# Side-chain changes in a minibinder against an Anaerococcus acyltransferase

The starting design is a 91-residue minibinder that lays two helices against a largely hydrophobic helical stretch of its target, 1-acyl-sn-glycerol-3-phosphate acyltransferase from Anaerococcus. All structures and binding outcomes here are computed, not measured.

Target sequence: MLYRLLQFIATILIGPIFRLRVIGRENIPDDDGYILCANHKSNWDPVFLAIIFSSKIKFMGKKELFENKFLAVFLRSIGVFPIDREGRDLKSLKNSIKLLKDGKVLGIFPEGTRTHNINRKNVKDGVAYIAIKAKKDILPVEIVSTYKPFKKTYIYINEPIDVNKYLNMKSKEAMVKMSDEIFNGIYKKQLG

Starting design: SEEEAERVLKEIIETLREQYKLINEVYEVIDDKDPDAEKFKKLYIKIQIKAIEFIIAGAIGDMKRFEKAKKELLELLEEARKMKEKFKRKQ

Structure prediction before any mutation:
């Protein structure tokens, strides 16, 4: 209830500022239980994704943000959950896998931080690990924006990455190849 | 009351939907090179500030401010409609 109201208000107030244009909505899976992966250049990116996707997206947030009681309640209400050390700990991985198996949409920026250059080396294997362990597809999303008011922001929703292609590979090979596909999916338009 | 809160929420949703539709209609006909595009951007900022005032007044139950903000927001939206028509004539 609170999330839907905040989503509506953000759509009305923030969406037109950045002139959001969505291409590829037909690629969004009918059922939840997938990983939404996007490139990341601005703190606006999770807001844009929350506006354009009807499903509630579970995002990772630094645990330090949860130290303030009021902020922690708010962040949990909008689907942000705390992680330590950028989600590399075993507890964070288990929680991510459980969210996916419970049919939730998990939002991850596979570059791990805001990134201003396009480089395959920026993409971390943790997302591929989670996808393979949970046996859930990845929906690659590319955000193309100057992040300036009144300039268009394009959001490309690309074809899902089928996890089943990787389940019979050796674990390290599967993670590398899936991460390659993630990189190409979140930068598809800009690469080419 | 529960009935008043429900009415307030309905009015907020309806008014913000009208605003959203109108702003997007302006974007369909606006020419960024037109000097009047800057006037629209300034008007848009006024609309956003009033919309926030309208939402907050409703949320805290200040009905006097709520009704005043609604009236002022609708007046600003009418200005935006006039600008939309002006942009359309230039196409």
């Amino acid at each position: 209830m609170l999330y839907r109201l905040l989503q509506f208000i953000a759509t009305i107030l923030i969406g037109p500022i950045f002139r959001l244009r969505v291409i590829g909505r037909e690629n969004i899976p009918d059922d939840d239980g997938y990983i939404l992966c996007a490139n990341h250049k601005s703190n606006w990116d999770p807001v844009f994704l929350a506006i354009i996707f009807s499903s509630k997206i579970k995002f990772m947030g630094k645990k330090e943000l949860f130290e303030n009681k009021f902020l922690a309640v708010f962040l949990r209400s909008i689907g942000v959950f705390p992680i330590d050390r950028e989600g590399r700990d075993l507890k964070s991985l288990k929680n991510s896998i459980k969210l996916l198996k419970d049919g939730k949409v998990l939002g991850i920026f596979p570059e791990g931080t805001r990134t201003h250059n396009i480089n395959r080396k920026n993409v971390k294997d943790g997302v591929a690990y989670i996808a393979i362990k949970a046996k859930k597809d990845i929906l690659p999303v590319e955000i193309v924006s100057t992040y300036k008011p009144f300039k268009k922001t394009y959001i490309y929703i690309n074809e899902p990455i089928d996890v089943n292609k990787y389940l019979n590979m050796k674990s390290k090979e599967a993670m590398v190849k899936m991460s390659d596909e993630i990189f190409n999916g979140i930068y598809k338009k800009q690469l080419g | 009351s529960e009935e008043e809160a429900e009415r307030v929420l309905k009015e907020i949703i309806e008014t913000l939907r009208e605003q959203y539709k109108l702003i997007n209609e302006v974007y369909e006909v606006i020419d960024d090179k037109d000097p009047d595009a800057e006037k629209f951007k300034k008007l848009y900022i006024k609309i956003q500030i009033k919309a926030i005032e309208f939402i907050i007044a409703g949320a805290i139950g200040d009905m006097k401010r709520f009704e005043k903000a609604k009236k002022e927001l609708l007046e600003l939206l009418e200005e935006a409609r006039k600008m939309k028509e002006k942009f359309k004539r230039k196409q």

On the binder's first helix, L9, I13, L16, R17, Y20, I23 and Y27 follow the target from L5 past F8, T11, I12 and P16 to R19. Binder D32, in a loop, forms a salt bridge with that arginine. From the second helix, Q48 meets target L13, Y44 lies against target P16, I17 and F150, and K41 also reaches F150.

## 1. I55→L

What happens to binding if we go with I55→L?

Result: Predicted binding is roughly unchanged, so I55 stays. On the binder's second helix, isoleucine and leucine both just graze target I9 and L13. They share size and hydrophobicity, and so light a contact seems indifferent to where the side chain branches.

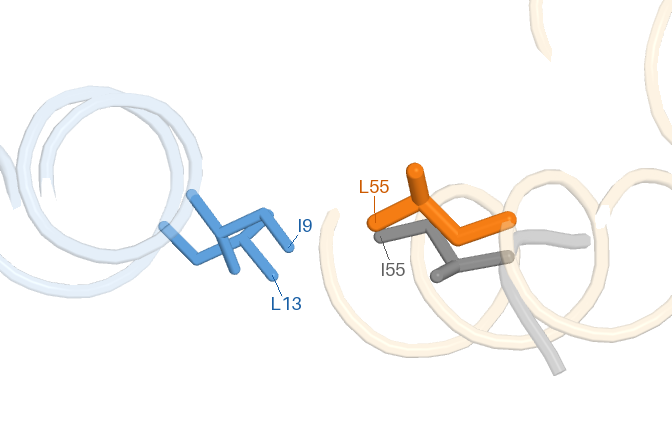
Binder I55→L beside target I9 and L13, with the old side chain gray, the new one orange and target residues blue. Dashes in these pictures mark polar contacts in a single prediction; only those that persist from model to model count as bonds in the text.

## 2. Y27→E

Suppose Y27→E were present. Would the design become a poorer binder?

Result: Yes, it is predicted to be poorer. Y27, on the first helix, hydrogen-bonds to the backbone of target P16 and rests against P16 and R19. The mutant cannot be placed reliably, but a possible attraction between glutamate and the arginine apparently does not make up for the ring.

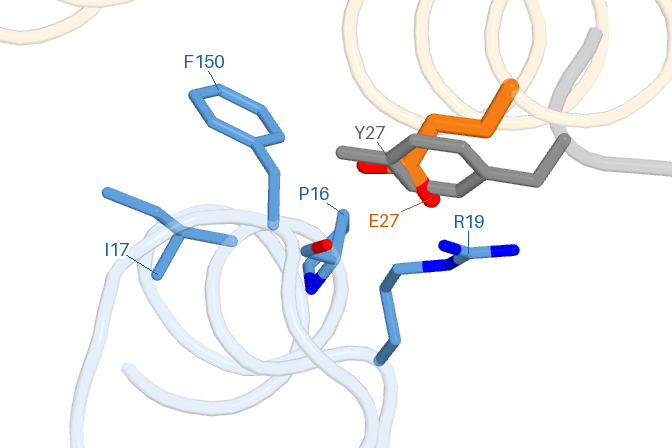
Binder Y27→E with target P16, I17, R19 and F150.

## 3. I55→K

Does I55→K give the target a stronger partner than the running best?

Result: No, a far weaker one is predicted. Binder I55 only brushes target I9 and L13, and the lysine's position is uncertain. Since leucine is tolerated, the likely problem is bringing a charge close to hydrophobic side chains.

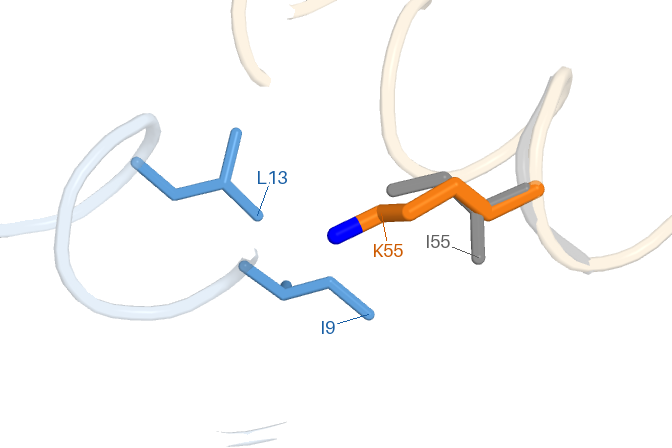
Binder I55→K, overlaid on the earlier design's pose, near target I9 and L13.

## 4. I52→V

How does binding respond to I52→V?

Result: It stays about level in the prediction, and I52 is retained. This second-helix position makes glancing contact with target L13 before and after. Valine keeps the branched, nonpolar character, and the carbon it lacks probably contributes little.

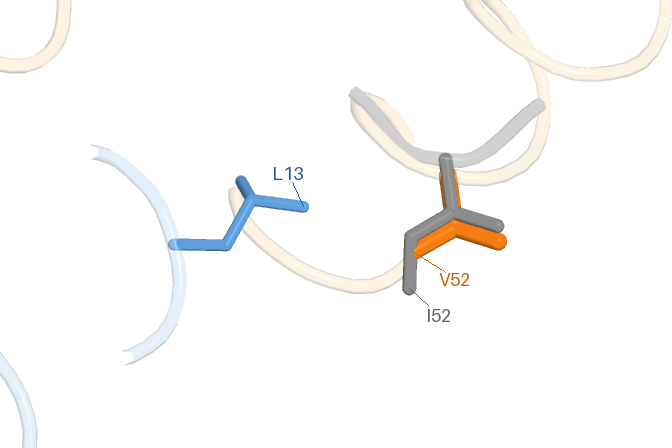
Binder I52→V next to target L13.

## 5. D32→Q

Would the design be a poorer binder with D32→Q?

Result: Yes, modelled binding is weaker. The binder's loop aspartate pairs with target R19, whereas the mutant has no dependable pose. Glutamine can form hydrogen bonds but is neutral, so losing the salt bridge is a plausible cause.

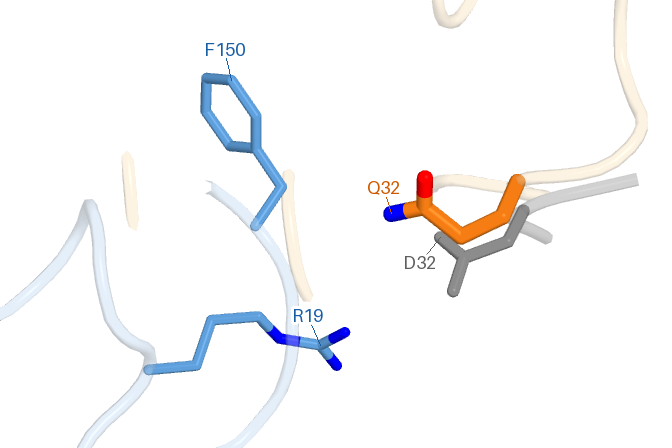
Binder D32→Q with target R19 and F150.

## 6. Y44→N

Could Y44→N make a stronger partner than the running best?

Result: No, the computed partner is much weaker. From the second helix, Y44 spans target P16, I17 and F150 and hydrogen-bonds to the I17 backbone. Asparagine's placement is unresolved, but it is probably too short and polar to cover that hydrophobic patch.

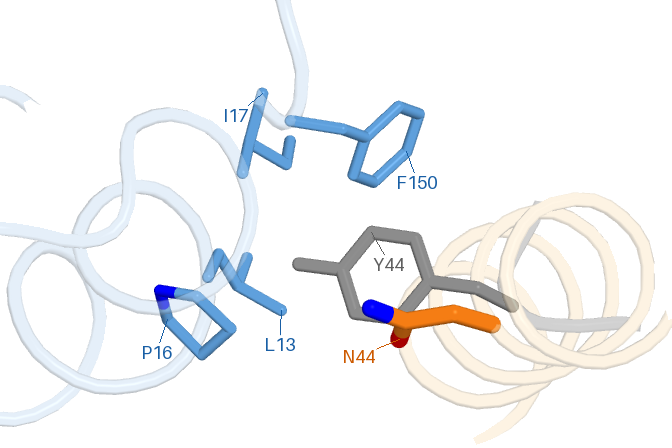
Binder Y44→N among target L13, P16, I17 and F150.

## 7. D32→N

What does D32→N do to binding?

Result: Predicted binding gets weaker. Asparagine nearly matches aspartate's shape but cannot form the loop's salt bridge with target R19. Although this mutant's pose is also uncertain, the cost of both neutral replacements suggests that the charge matters.

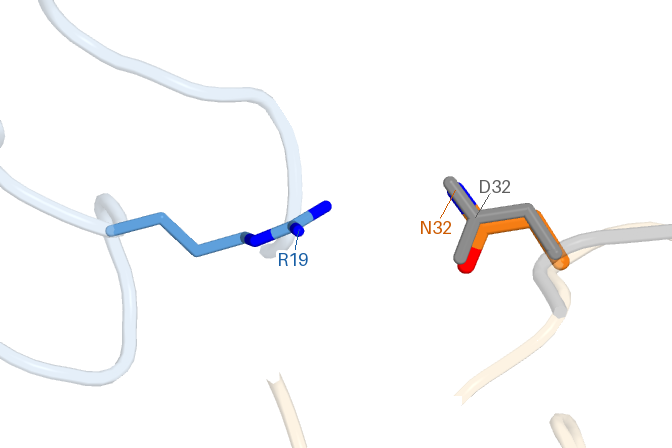
Binder D32→N beside target R19.

## 8. L16→H

Suppose the binder carried L16→H. Would it bind less well?

Result: Yes, far less well, according to the prediction. L16, on the first helix, nestles against target F8 and I12. No trustworthy arrangement emerges for histidine, whose polar, flat ring presumably suits those oily neighbours poorly.

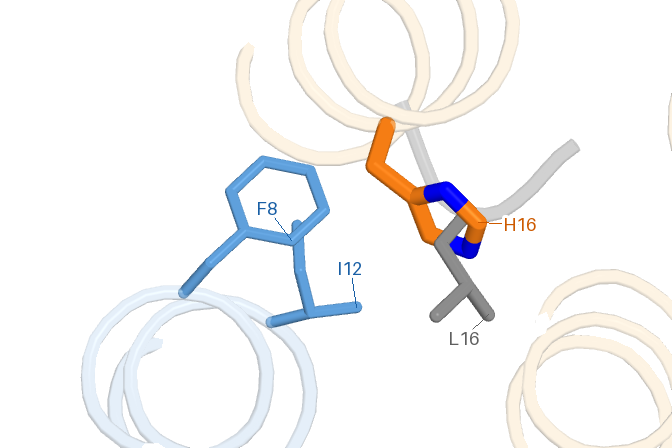
Binder L16→H with target F8 and I12.

## 9. Y20→I

Does the target gain a stronger partner from Y20→I?

Result: No, a weaker one is expected. The first-helix tyrosine stretches across target T11, I12 and P16. Isoleucine's contacts cannot be assigned with confidence, but being hydrophobic seems insufficient without the ring's reach and breadth.

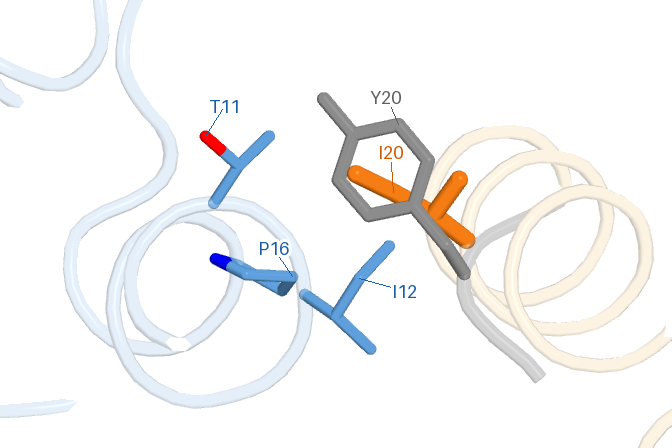
Binder Y20→I with target T11, I12 and P16.

## 10. Y20→V

What happens if we choose Y20→V?

Result: Computed binding falls sharply. Tyrosine's contacts with target T11, I12 and P16 give way to an uncertain pose. Valine is smaller than isoleucine and less favourable in helices, either of which might explain the larger loss.

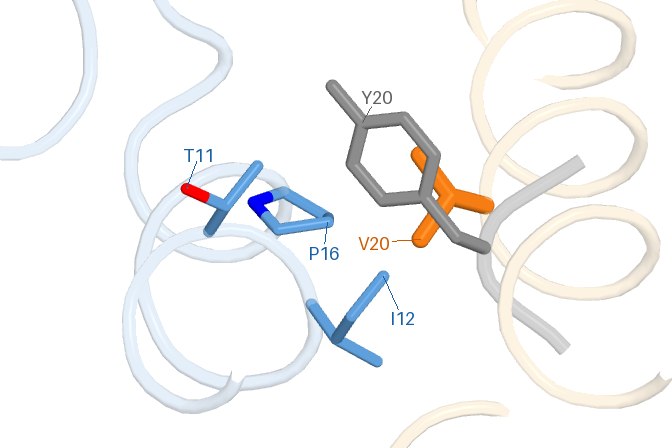
Binder Y20→V near target T11, I12 and P16.

## 11. Y20→M

With Y20→M in place, would this be a poorer binder?

Result: Yes, a much poorer one in the model, so Y20 remains. Methionine finds no reliable placement where tyrosine meets target T11, I12 and P16. It is longer than isoleucine yet loses more ground, suggesting that a broad, rigid ring matters more than length alone.

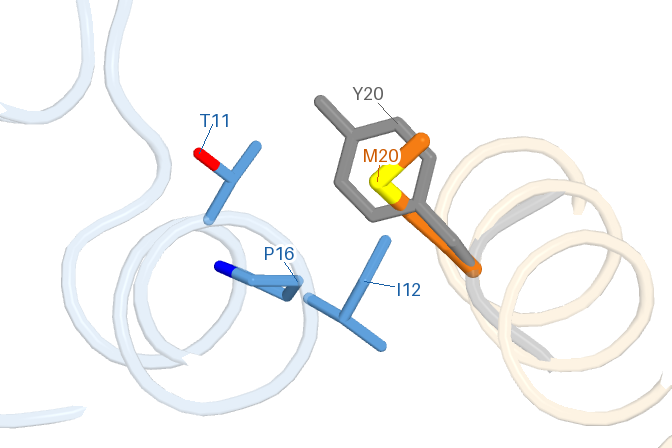
Binder Y20→M, overlaid on the earlier design's pose, with target T11, I12 and P16.

## 12. T15→I

Is the T15→I mutant a stronger partner than the running best?

Result: No, it is predicted to be about equivalent, and the starting design remains the running best. Neither side chain at this first-helix position keeps steady contact with the target, so the added hydrophobic surface probably goes unused.

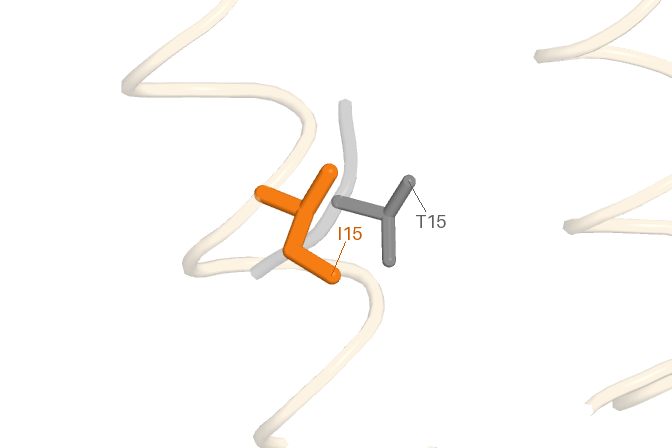
Binder T15→I, with no target residue close enough to be drawn.

## 13. K41→Y

What becomes of binding with K41→Y?

Result: Predicted binding improves greatly, and this mutant becomes the running best. On the second helix, lysine leans against target F150. Tyrosine keeps that contact and adds a hydrogen bond to target R19, although binder Y44 loses its bond to the target's I17 backbone. An aromatic ring likely suits the phenylalanine better, and removing a positive charge near the arginine may also help.

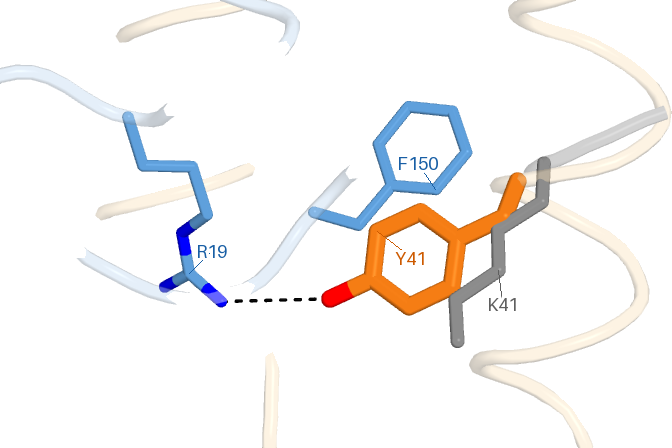
Binder K41→Y with target R19 and F150.

## 14. Y41→R

Suppose Y41→R followed. Would binding suffer?

Result: Yes, it is modelled as weaker, so Y41 is kept. Arginine still meets target F150 but lacks the hydrogen bond to target R19, while binder Y44 regains its bond to the target's I17 backbone. This resembles the lysine arrangement, supporting a preference for a neutral ring over a positive side chain.

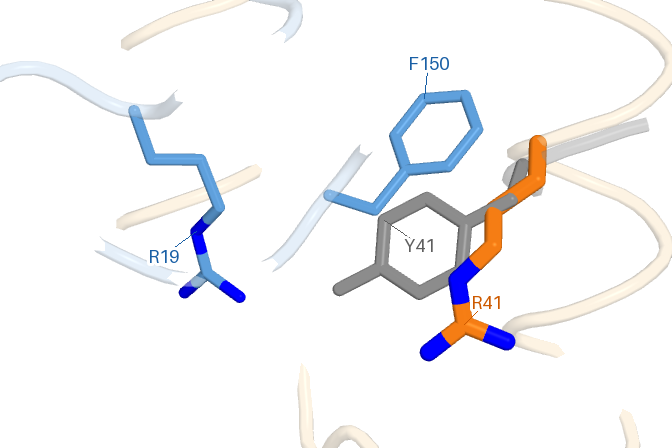
Binder Y41→R with target R19 and F150.

## 15. Y44→W

Does Y44→W offer the target a stronger partner than the running best?

Result: Yes, a stronger one is predicted, and W44 joins Y41 in the running best. Before the change, Y44 touches target I17 and F150. Tryptophan keeps only F150, while binder Q48 gains contact with I17. The larger ring may fit the phenylalanine better, though the contacts alone do not explain the gain.

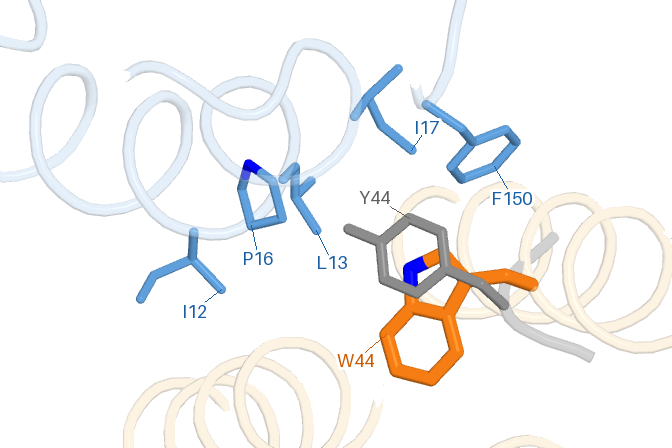
Binder Y44→W among target I12, L13, P16, I17 and F150.

## 16. L16→W

How does binding fare with L16→W?

Result: It is predicted to weaken greatly, so L16 stays. Leucine contacts target F8 and I12, but tryptophan retains only I12. Binder I13 and R17 also lose F8, and binder Q48 loses its hydrogen bond to the target's L13 backbone. The bulky ring probably pushes the surfaces out of alignment.

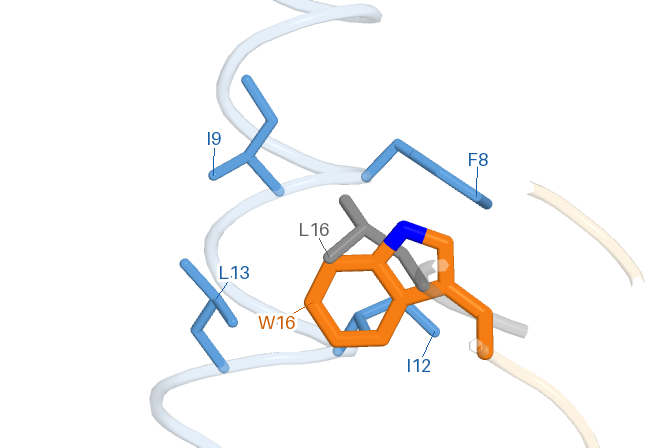
Binder L16→W with target F8, I9, I12 and L13.

## 17. V29→I

Would V29→I leave the design a poorer binder?

Result: No, it is expected to bind about as well, and V29 is retained. Neither valine nor isoleucine at this first-helix position consistently reaches the target, which likely explains why the extra carbon matters so little.

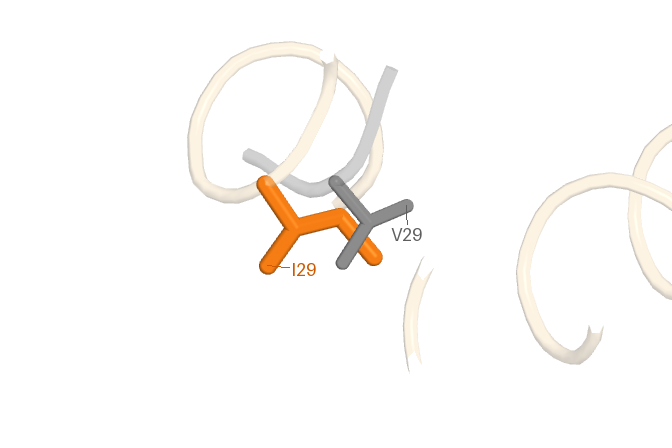
Binder V29→I, with no target residue near enough to be shown.

## The overall best design

The best design carries K41→Y and Y44→W. It is predicted to bind far better than the start, and its interface is modelled with confidence.

Final sequence: SEEEAERVLKEIIETLREQYKLINEVYEVIDDKDPDAEKFYKLWIKIQIKAIEFIIAGAIGDMKRFEKAKKELLELLEEARKMKEKFKRKQ

Binder Y41, W44 and I45 gather around target F150. Neither Y41's hydrogen bond nor D32's salt bridge to target R19 appears among the final contacts, so those links are less certain than the packing.

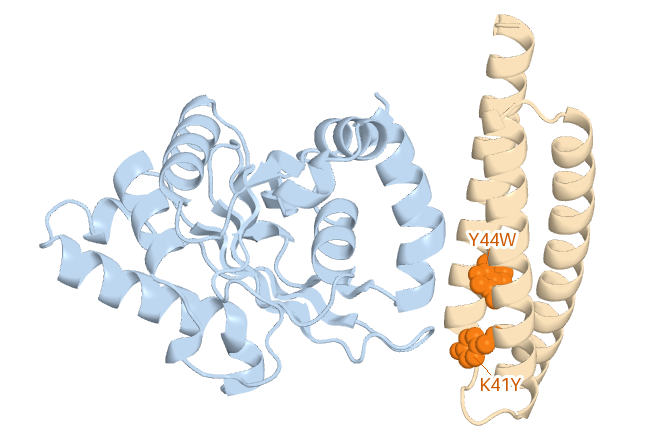
The final complex, with the target pale blue, the binder pale orange and the side chains changed by K41→Y and Y44→W as orange spheres.

## What does this target want from a binder?

The predictions favor well-fitted nonpolar and aromatic surfaces. On the binder's first helix, that means leucine at 16 against target F8 and I12, flanked by binder I13 and R17. It also means tyrosines at 20 and 27, which join binder I23 around target P16. On the second helix, they favor tyrosine at 41 and tryptophan at 44 beside target F150. Binder Y27 and Q48 supply hydrogen bonds to the target's backbone, and aspartate is preferred to neutral amides at 32.

Conservative swaps at binder positions 29, 52 and 55, or isoleucine at 15, make little predicted difference. The choices to avoid are a polar or oversized ring at 16, nonaromatic replacements at 20, 27 or 44, and positive charge at 41 or 55.